The starting design is a nanobody (VHH) modelled against a nucleotidyltransferase from Cyanobacteriota, and it meets that target with its framework as well as its CDR loops. All structures and binding effects described here are computed predictions, and none has been measured.

Target sequence: MKLKDELQQRRDEILAVAQQHGAFNVRIFGSVARGEEREDSDIDFLIDYDLAKISSWFPVGLIQDLEQLLNRKVDVVTTKSLHYFIRDKVIAEAIEL

Starting nanobody: QWQLVESGGGLVQAGGSLRLSCTASGFTVSSNDMAWYRQTAGNEREWVAFILSNGNTYYAKSVKGRFTISRDNAKNTVYLQMNSLKPEDTAVYYCKTRSGEPGRMPRIHWGQGTPVTVSS

In silico complex, binder last:
């Protein structure tokens, strides 16, 4: 089973963790979204956030909690932080959870 | 009084390297979480790298593998080693201390920033 399918099976847990940190519109991108992940690949999450709900620890706390939940290295990227060169490519490959 | 002073910024060509320094006074860097942020004109400050008091580090995806955060406790200084610089790394870089629980304490301090320009 590909990692992207495993993540879809756990979507409720992942979305609950994201909501606790003020994040929403949770998507995956990168090698996992393309089904090209290696055993040691990070899981790349693309998210939006509510500025009124995030803490000064954002997104480090979210990363820590997702890594604990998933037992795997996690990167969190916000849509606003995507560089314009790659934004369209990342959004096009992203898979909504 | 807690103070953070950044230095080491400047003009560098793409592919080059810079080391930023953040020297603290009034507190010990090893007893606090420390971070680097950066800001481009018209945008919010974004996190770059984080070093916790226990030594654990975290990096934004855009800089992972290129930037390294570290500290020298004898000099009470946190560093950001920036390698393989790209024009999109152009920003004002800020050092930030974070201690205690979020929202509970007056000891969140920013430095004044050190500008970095990466030319192609």

Residues are numbered sequentially along each chain, not by an antibody scheme. The binder's W47, F50 and Y58 cover a helical patch formed by the target's P59, V60, I63 and Q64, while its F50 and R98 lie against W57 in the adjoining target loop. Framework K61 forms salt bridges with target D44 and D75, and framework K64 with target D42 and D75. Elsewhere, binder E44 hydrogen-bonds to target Y49, and binder E88 rests on target H83. Each mutant is built on, and compared with, the best design so far, called the template.

The first mutant, R107I, replaces a CDR3 arginine that has no lasting contact with the target. Its predicted affinity rises above that of the starting design. The isoleucine makes no steady contact either, but binder R98 gains a hydrogen bond to target S56, so the change may act by adjusting how CDR3 sits. R107I is carried forward.

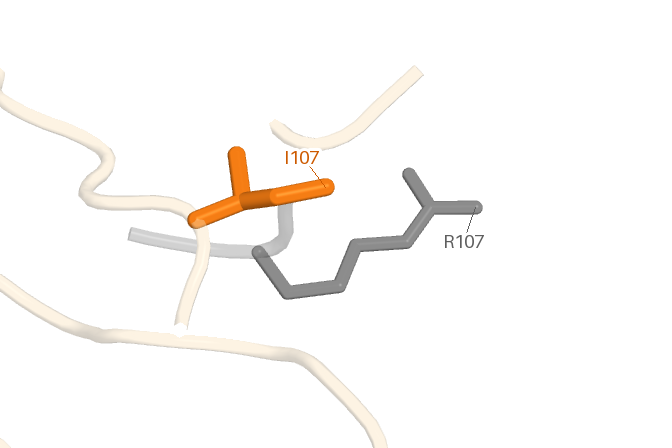
R107I is shown with the old binder laid onto the new pose, the old side chain gray and the new one orange; target residues, blue in close-ups, are too distant to be drawn here. Dashes in these pictures mark polar contacts in a single prediction; some don't hold up in repeat predictions, and the text doesn't count them.

K96Y and R98F together put aromatic rings in place of basic CDR3 residues. Both original side chains lie against target W57, with K96 hydrogen-bonding to the backbone of target S56 and R98 also bonding to that serine. For this pair, predicted binding is much lower. No reliable pose emerges, and the loss cannot be divided between the changes from this mutant alone.

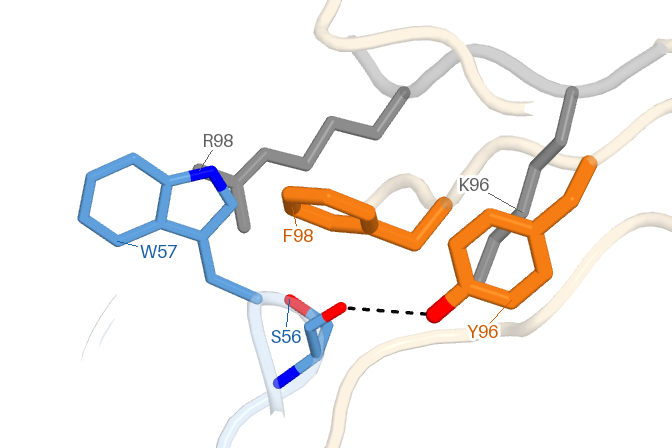
K96Y and R98F are shown with target S56 and W57.

R98F alone removes the arginine that bonds to target S56 and leans on W57, leaving binder K96 intact. This mutant's modelled engagement fades sharply, and its position on the target is uncertain. Arginine can lie flat against an indole ring while donating hydrogen bonds, and phenylalanine probably cannot replace that combination of shape, charge and polarity.

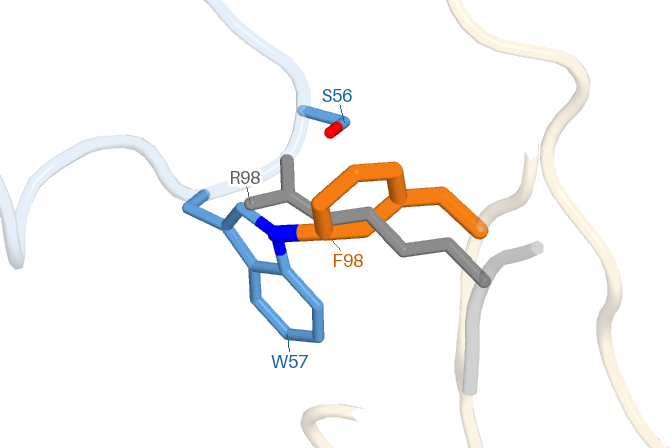
R98F is shown beside target S56 and W57.

F50L exchanges the CDR2 ring that touches target W57 and V60 for a smaller aliphatic group. With this change, computed binding comes out far weaker than for the template, and no dependable complex is obtained. Hydrophobicity alone seems insufficient here, perhaps because spanning these target residues takes a broad, flat side chain.

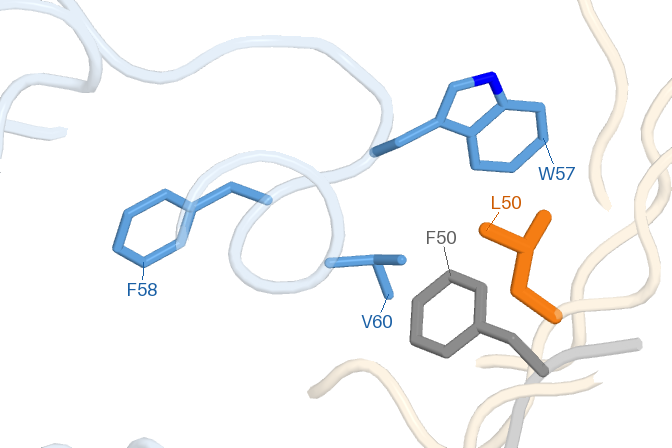
F50L is shown with target W57, F58 and V60.

A35I enlarges a CDR1 alanine that touches target W57, while R98H shortens the side chain contacting target S56 and W57. The mutant's predicted affinity sinks far below the template's. Without a settled pose, crowding by the isoleucine and loss of the arginine's reach both remain possible causes.

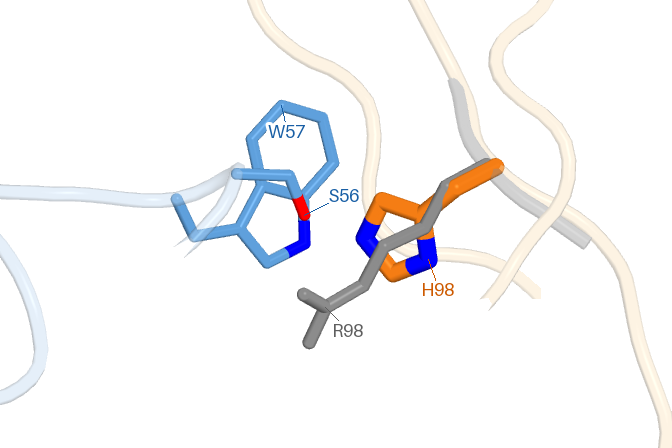
R98H is shown near target S56 and W57, with the mutant laid onto the earlier design's pose.

K96A cuts back the CDR3 lysine that bonds to the backbone of target S56 and lies along W57. For K96A, expected binding is much lower, and the binder cannot be placed with confidence. A methyl group cannot donate a hydrogen bond, which suggests that the lysine's long reach and amino group help secure this target loop.

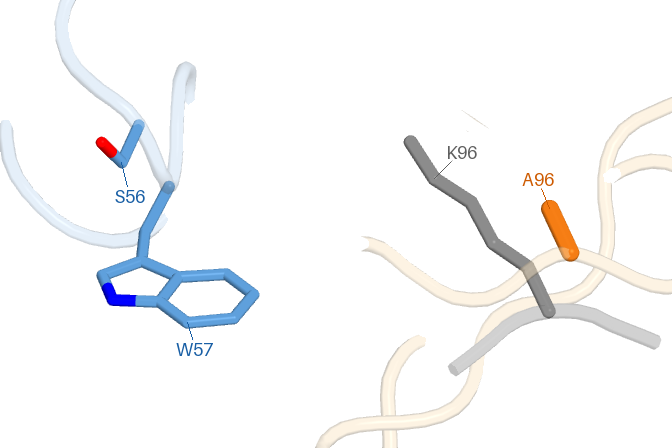
K96A is shown beside target S56 and W57.

T97W introduces a bulky ring between binder K96 and R98, where threonine only grazes target W57. Predicted engagement fades. Despite its size, the tryptophan also merely brushes W57, and binder K61 loses its packing against target D75. The added bulk seems to disturb the fit without supplying useful contact.

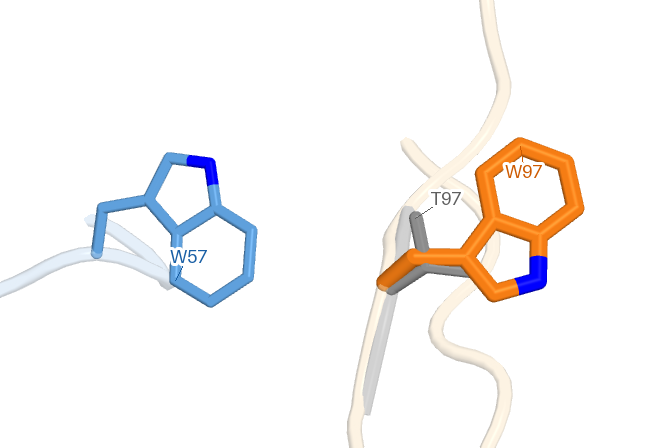
T97W is shown with target W57.

Y58H alters the CDR2 tyrosine that covers target V60, I63 and Q64 and hydrogen-bonds to Q64. With Y58H, modelled binding comes out weaker than for the template. The pose shifts: the histidine touches and hydrogen-bonds to target E67, and binder R98 bonds to target Q64. Meanwhile, binder F50 loses its packing against target W57, as does binder K61 against target D75 and V77. The new polar contacts apparently do not repay the lost packing.

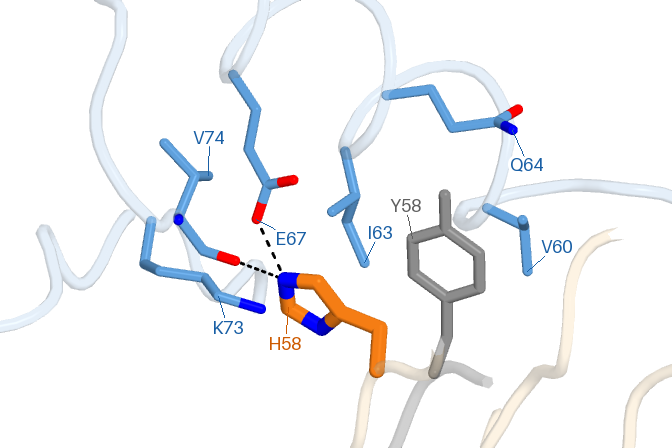
Y58H is shown among target V60, I63, Q64, E67, K73 and V74.

A35V places a branched side chain where the CDR1 alanine meets target W57, and is paired with R98F, which again removes the arginine from target S56 and W57. Computed affinity falls far below the template's, leaving no trustworthy pose. Since R98F does comparable damage alone, this says little about the valine.

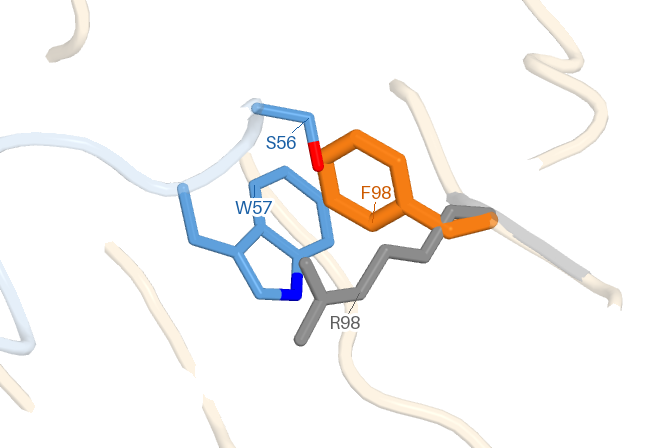
R98F is shown by target S56 and W57, with the mutant laid onto the earlier design's pose.

T97Q gives a longer polar side chain to the CDR3 position that skims target W57. For T97Q, predicted binding is much lower, with no clear bound arrangement. So faint a contact does not explain the loss. Because tryptophan is also unfavorable here, the compact, branched threonine may help hold its neighbors K96 and R98 in position.

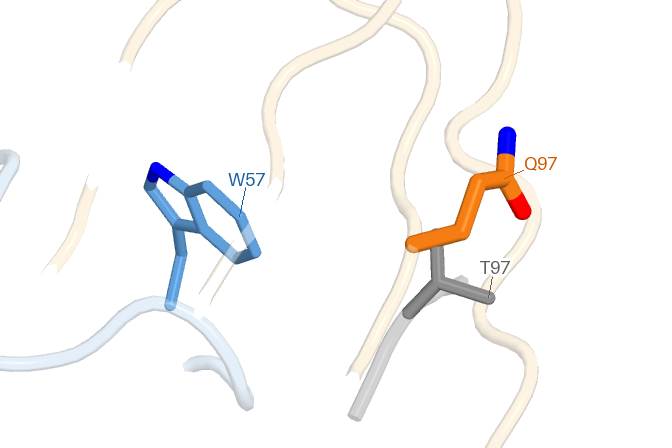
T97Q is shown with target W57.

Y59R puts a positive charge in place of a CDR2 tyrosine that scarcely reaches target D75. Modelled engagement remains about steady. The arginine's contact with D75 is just as marginal and no salt bridge appears, suggesting that a nearby opposite charge adds little without suitable geometry. The template still carries R107I alone.

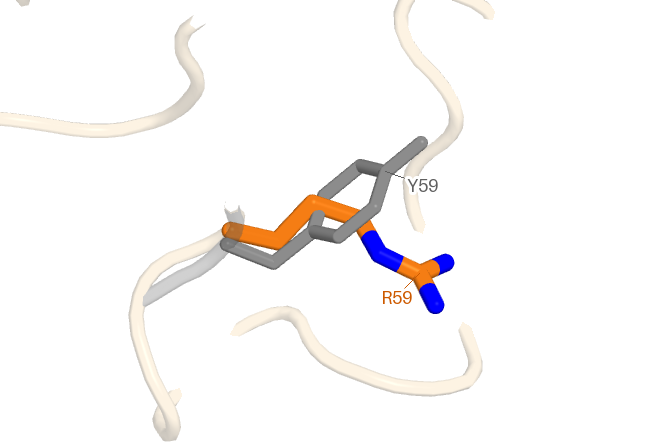
Y59R is shown with no target residue near enough to be drawn.

K96A and G100N combine removal of the lysine contacting target S56 and W57 with replacement of a CDR3 glycine that has no stable target contact. With both, predicted binding comes out far weaker than for the template, and the pose is unresolved. K96A alone could account for this, and G100N evidently does not rescue it.

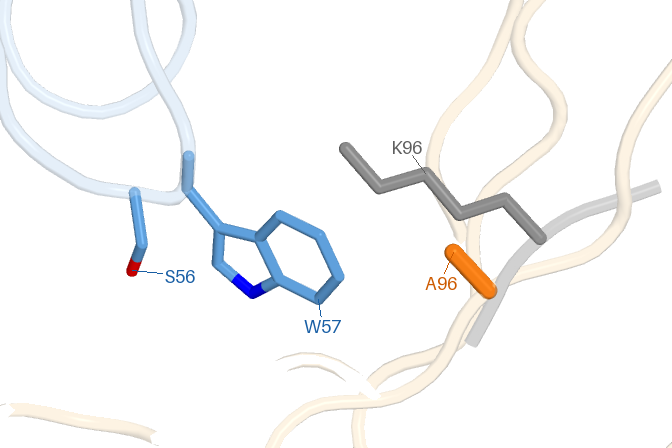
K96A is shown with target S56 and W57.

D33T replaces the CDR1 aspartate that touches and hydrogen-bonds to target W57. The mutant's expected affinity drops far below the template's, and no convincing complex forms in the model. A carboxylate is a good acceptor for the indole NH, and neutral threonine may lack the reach or geometry to take its place.

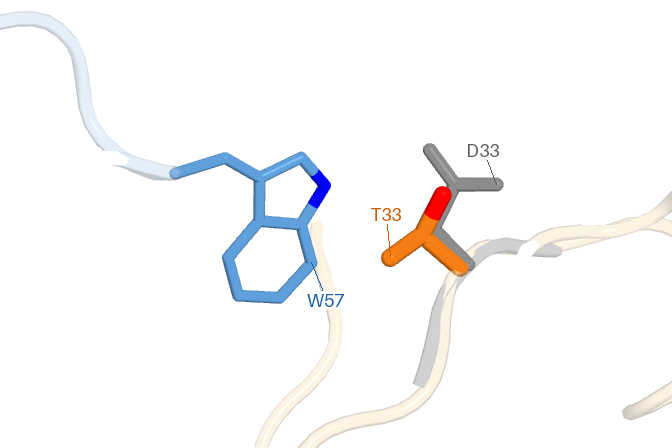
D33T is shown beside target W57, with the mutant laid onto the earlier design's pose.

T57I in the binder's CDR2 and M105E in its CDR3 both alter residues with no persistent target contact. For this pair, predicted binding is much higher. Neither new side chain settles against the target, but binder I108 now touches target S56, while binder R98 loses its hydrogen bond to that serine. Direct contacts do not explain so large a gain, which may reflect altered loop conformations and cannot be credited to either change alone. Both join R107I in the template.

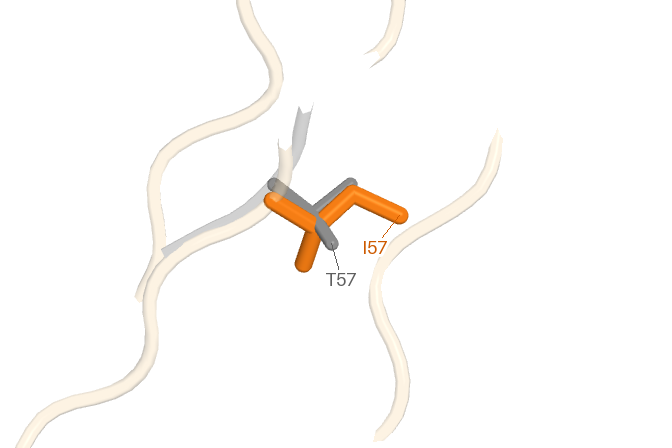
T57I is shown with no target residue close enough to be drawn.

F50W enlarges the CDR2 ring lying against target W57 and V60. Predicted engagement intensifies. The tryptophan keeps both partners, and the surrounding contacts reorganize: binder L52 now meets target W57, while binder D33, A35 and K96 cease to pack against it. Binder R98 regains its hydrogen bond to target S56 and also rests against it. Taken with F50L, this suggests that a broad aromatic surface suits the site. F50W is carried forward.

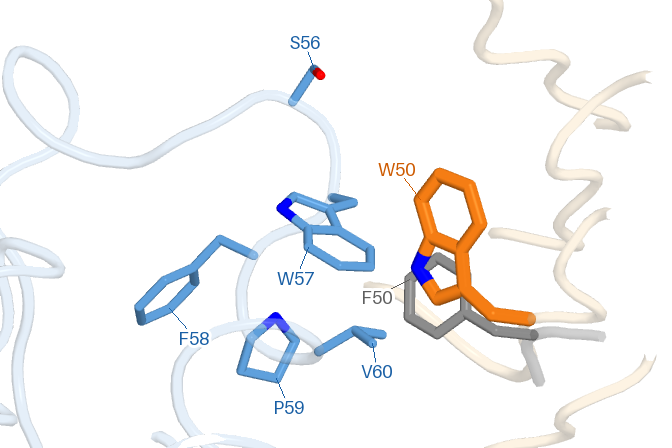
F50W is shown with target S56, W57, F58, P59 and V60.

L52W enlarges the CDR2 leucine now touching target W57, and R98M replaces the arginine that bonds to target S56 and lies against S56 and W57. With these changes, computed binding comes out far weaker than for the template, with no reliable pose. Methionine lacks arginine's charge and hydrogen-bond donors, and the added indole may crowd the site, but the effects cannot be separated.

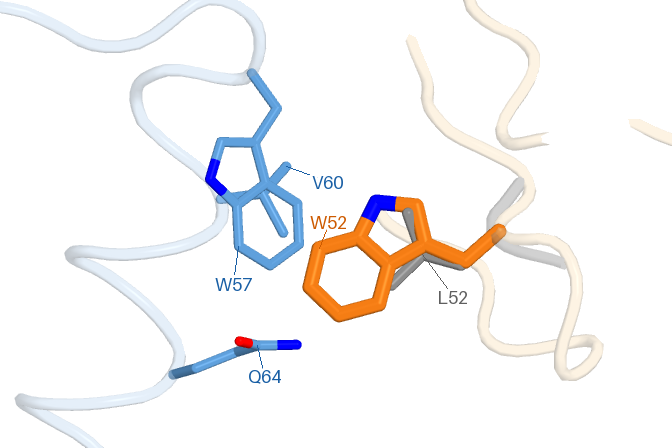
L52W is shown near target W57, V60 and Q64, with the mutant laid onto the earlier design's pose.

The best design of the series carries F50W, T57I, M105E and R107I. Its interface is modelled with confidence, and its predicted binding is far stronger than that of the starting design.

Final nanobody: QWQLVESGGGLVQAGGSLRLSCTASGFTVSSNDMAWYRQTAGNEREWVAWILSNGNIYYAKSVKGRFTISRDNAKNTVYLQMNSLKPEDTAVYYCKTRSGEPGREPIIHWGQGTPVTVSS

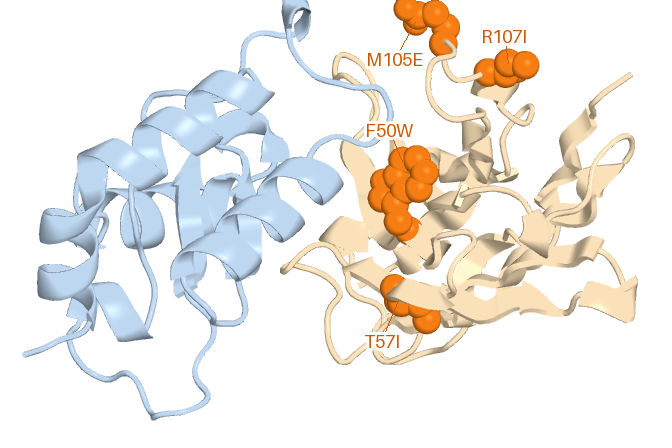
The whole final complex is shown with the target pale blue, the binder pale orange and the side chains that differ from the start as orange spheres.

Against this target, the predictions favor large aromatic side chains over W57 and the neighboring helix. Binder W47 covers target P59 and I63, binder W50 spans target W57 and V60 with L52 alongside, and binder Y58 lies across the helix and bonds to target Q64. At target S56 they favor long, basic hydrogen-bond donors, the binder's K96 and R98, with I108 adding nonpolar contact. In the framework, K61 and K64 pair with the target's acidic D42, D44 and D75, E44 engages target Y49 and K80, and E88 touches target H83, although none of these framework residues, nor W47, is varied here.

The predictions disfavor smaller side chains at binder positions 50 and 58, removal of K96 or R98, and the tested replacements of D33 and T97. Extra bulk at binder positions 35 and 52 remains unresolved, because it always comes with loss of R98. Outside the direct contacts, they favor the binder's I107 and its pairing of I57 with E105, probably for the way these residues shape the loops presented to the target.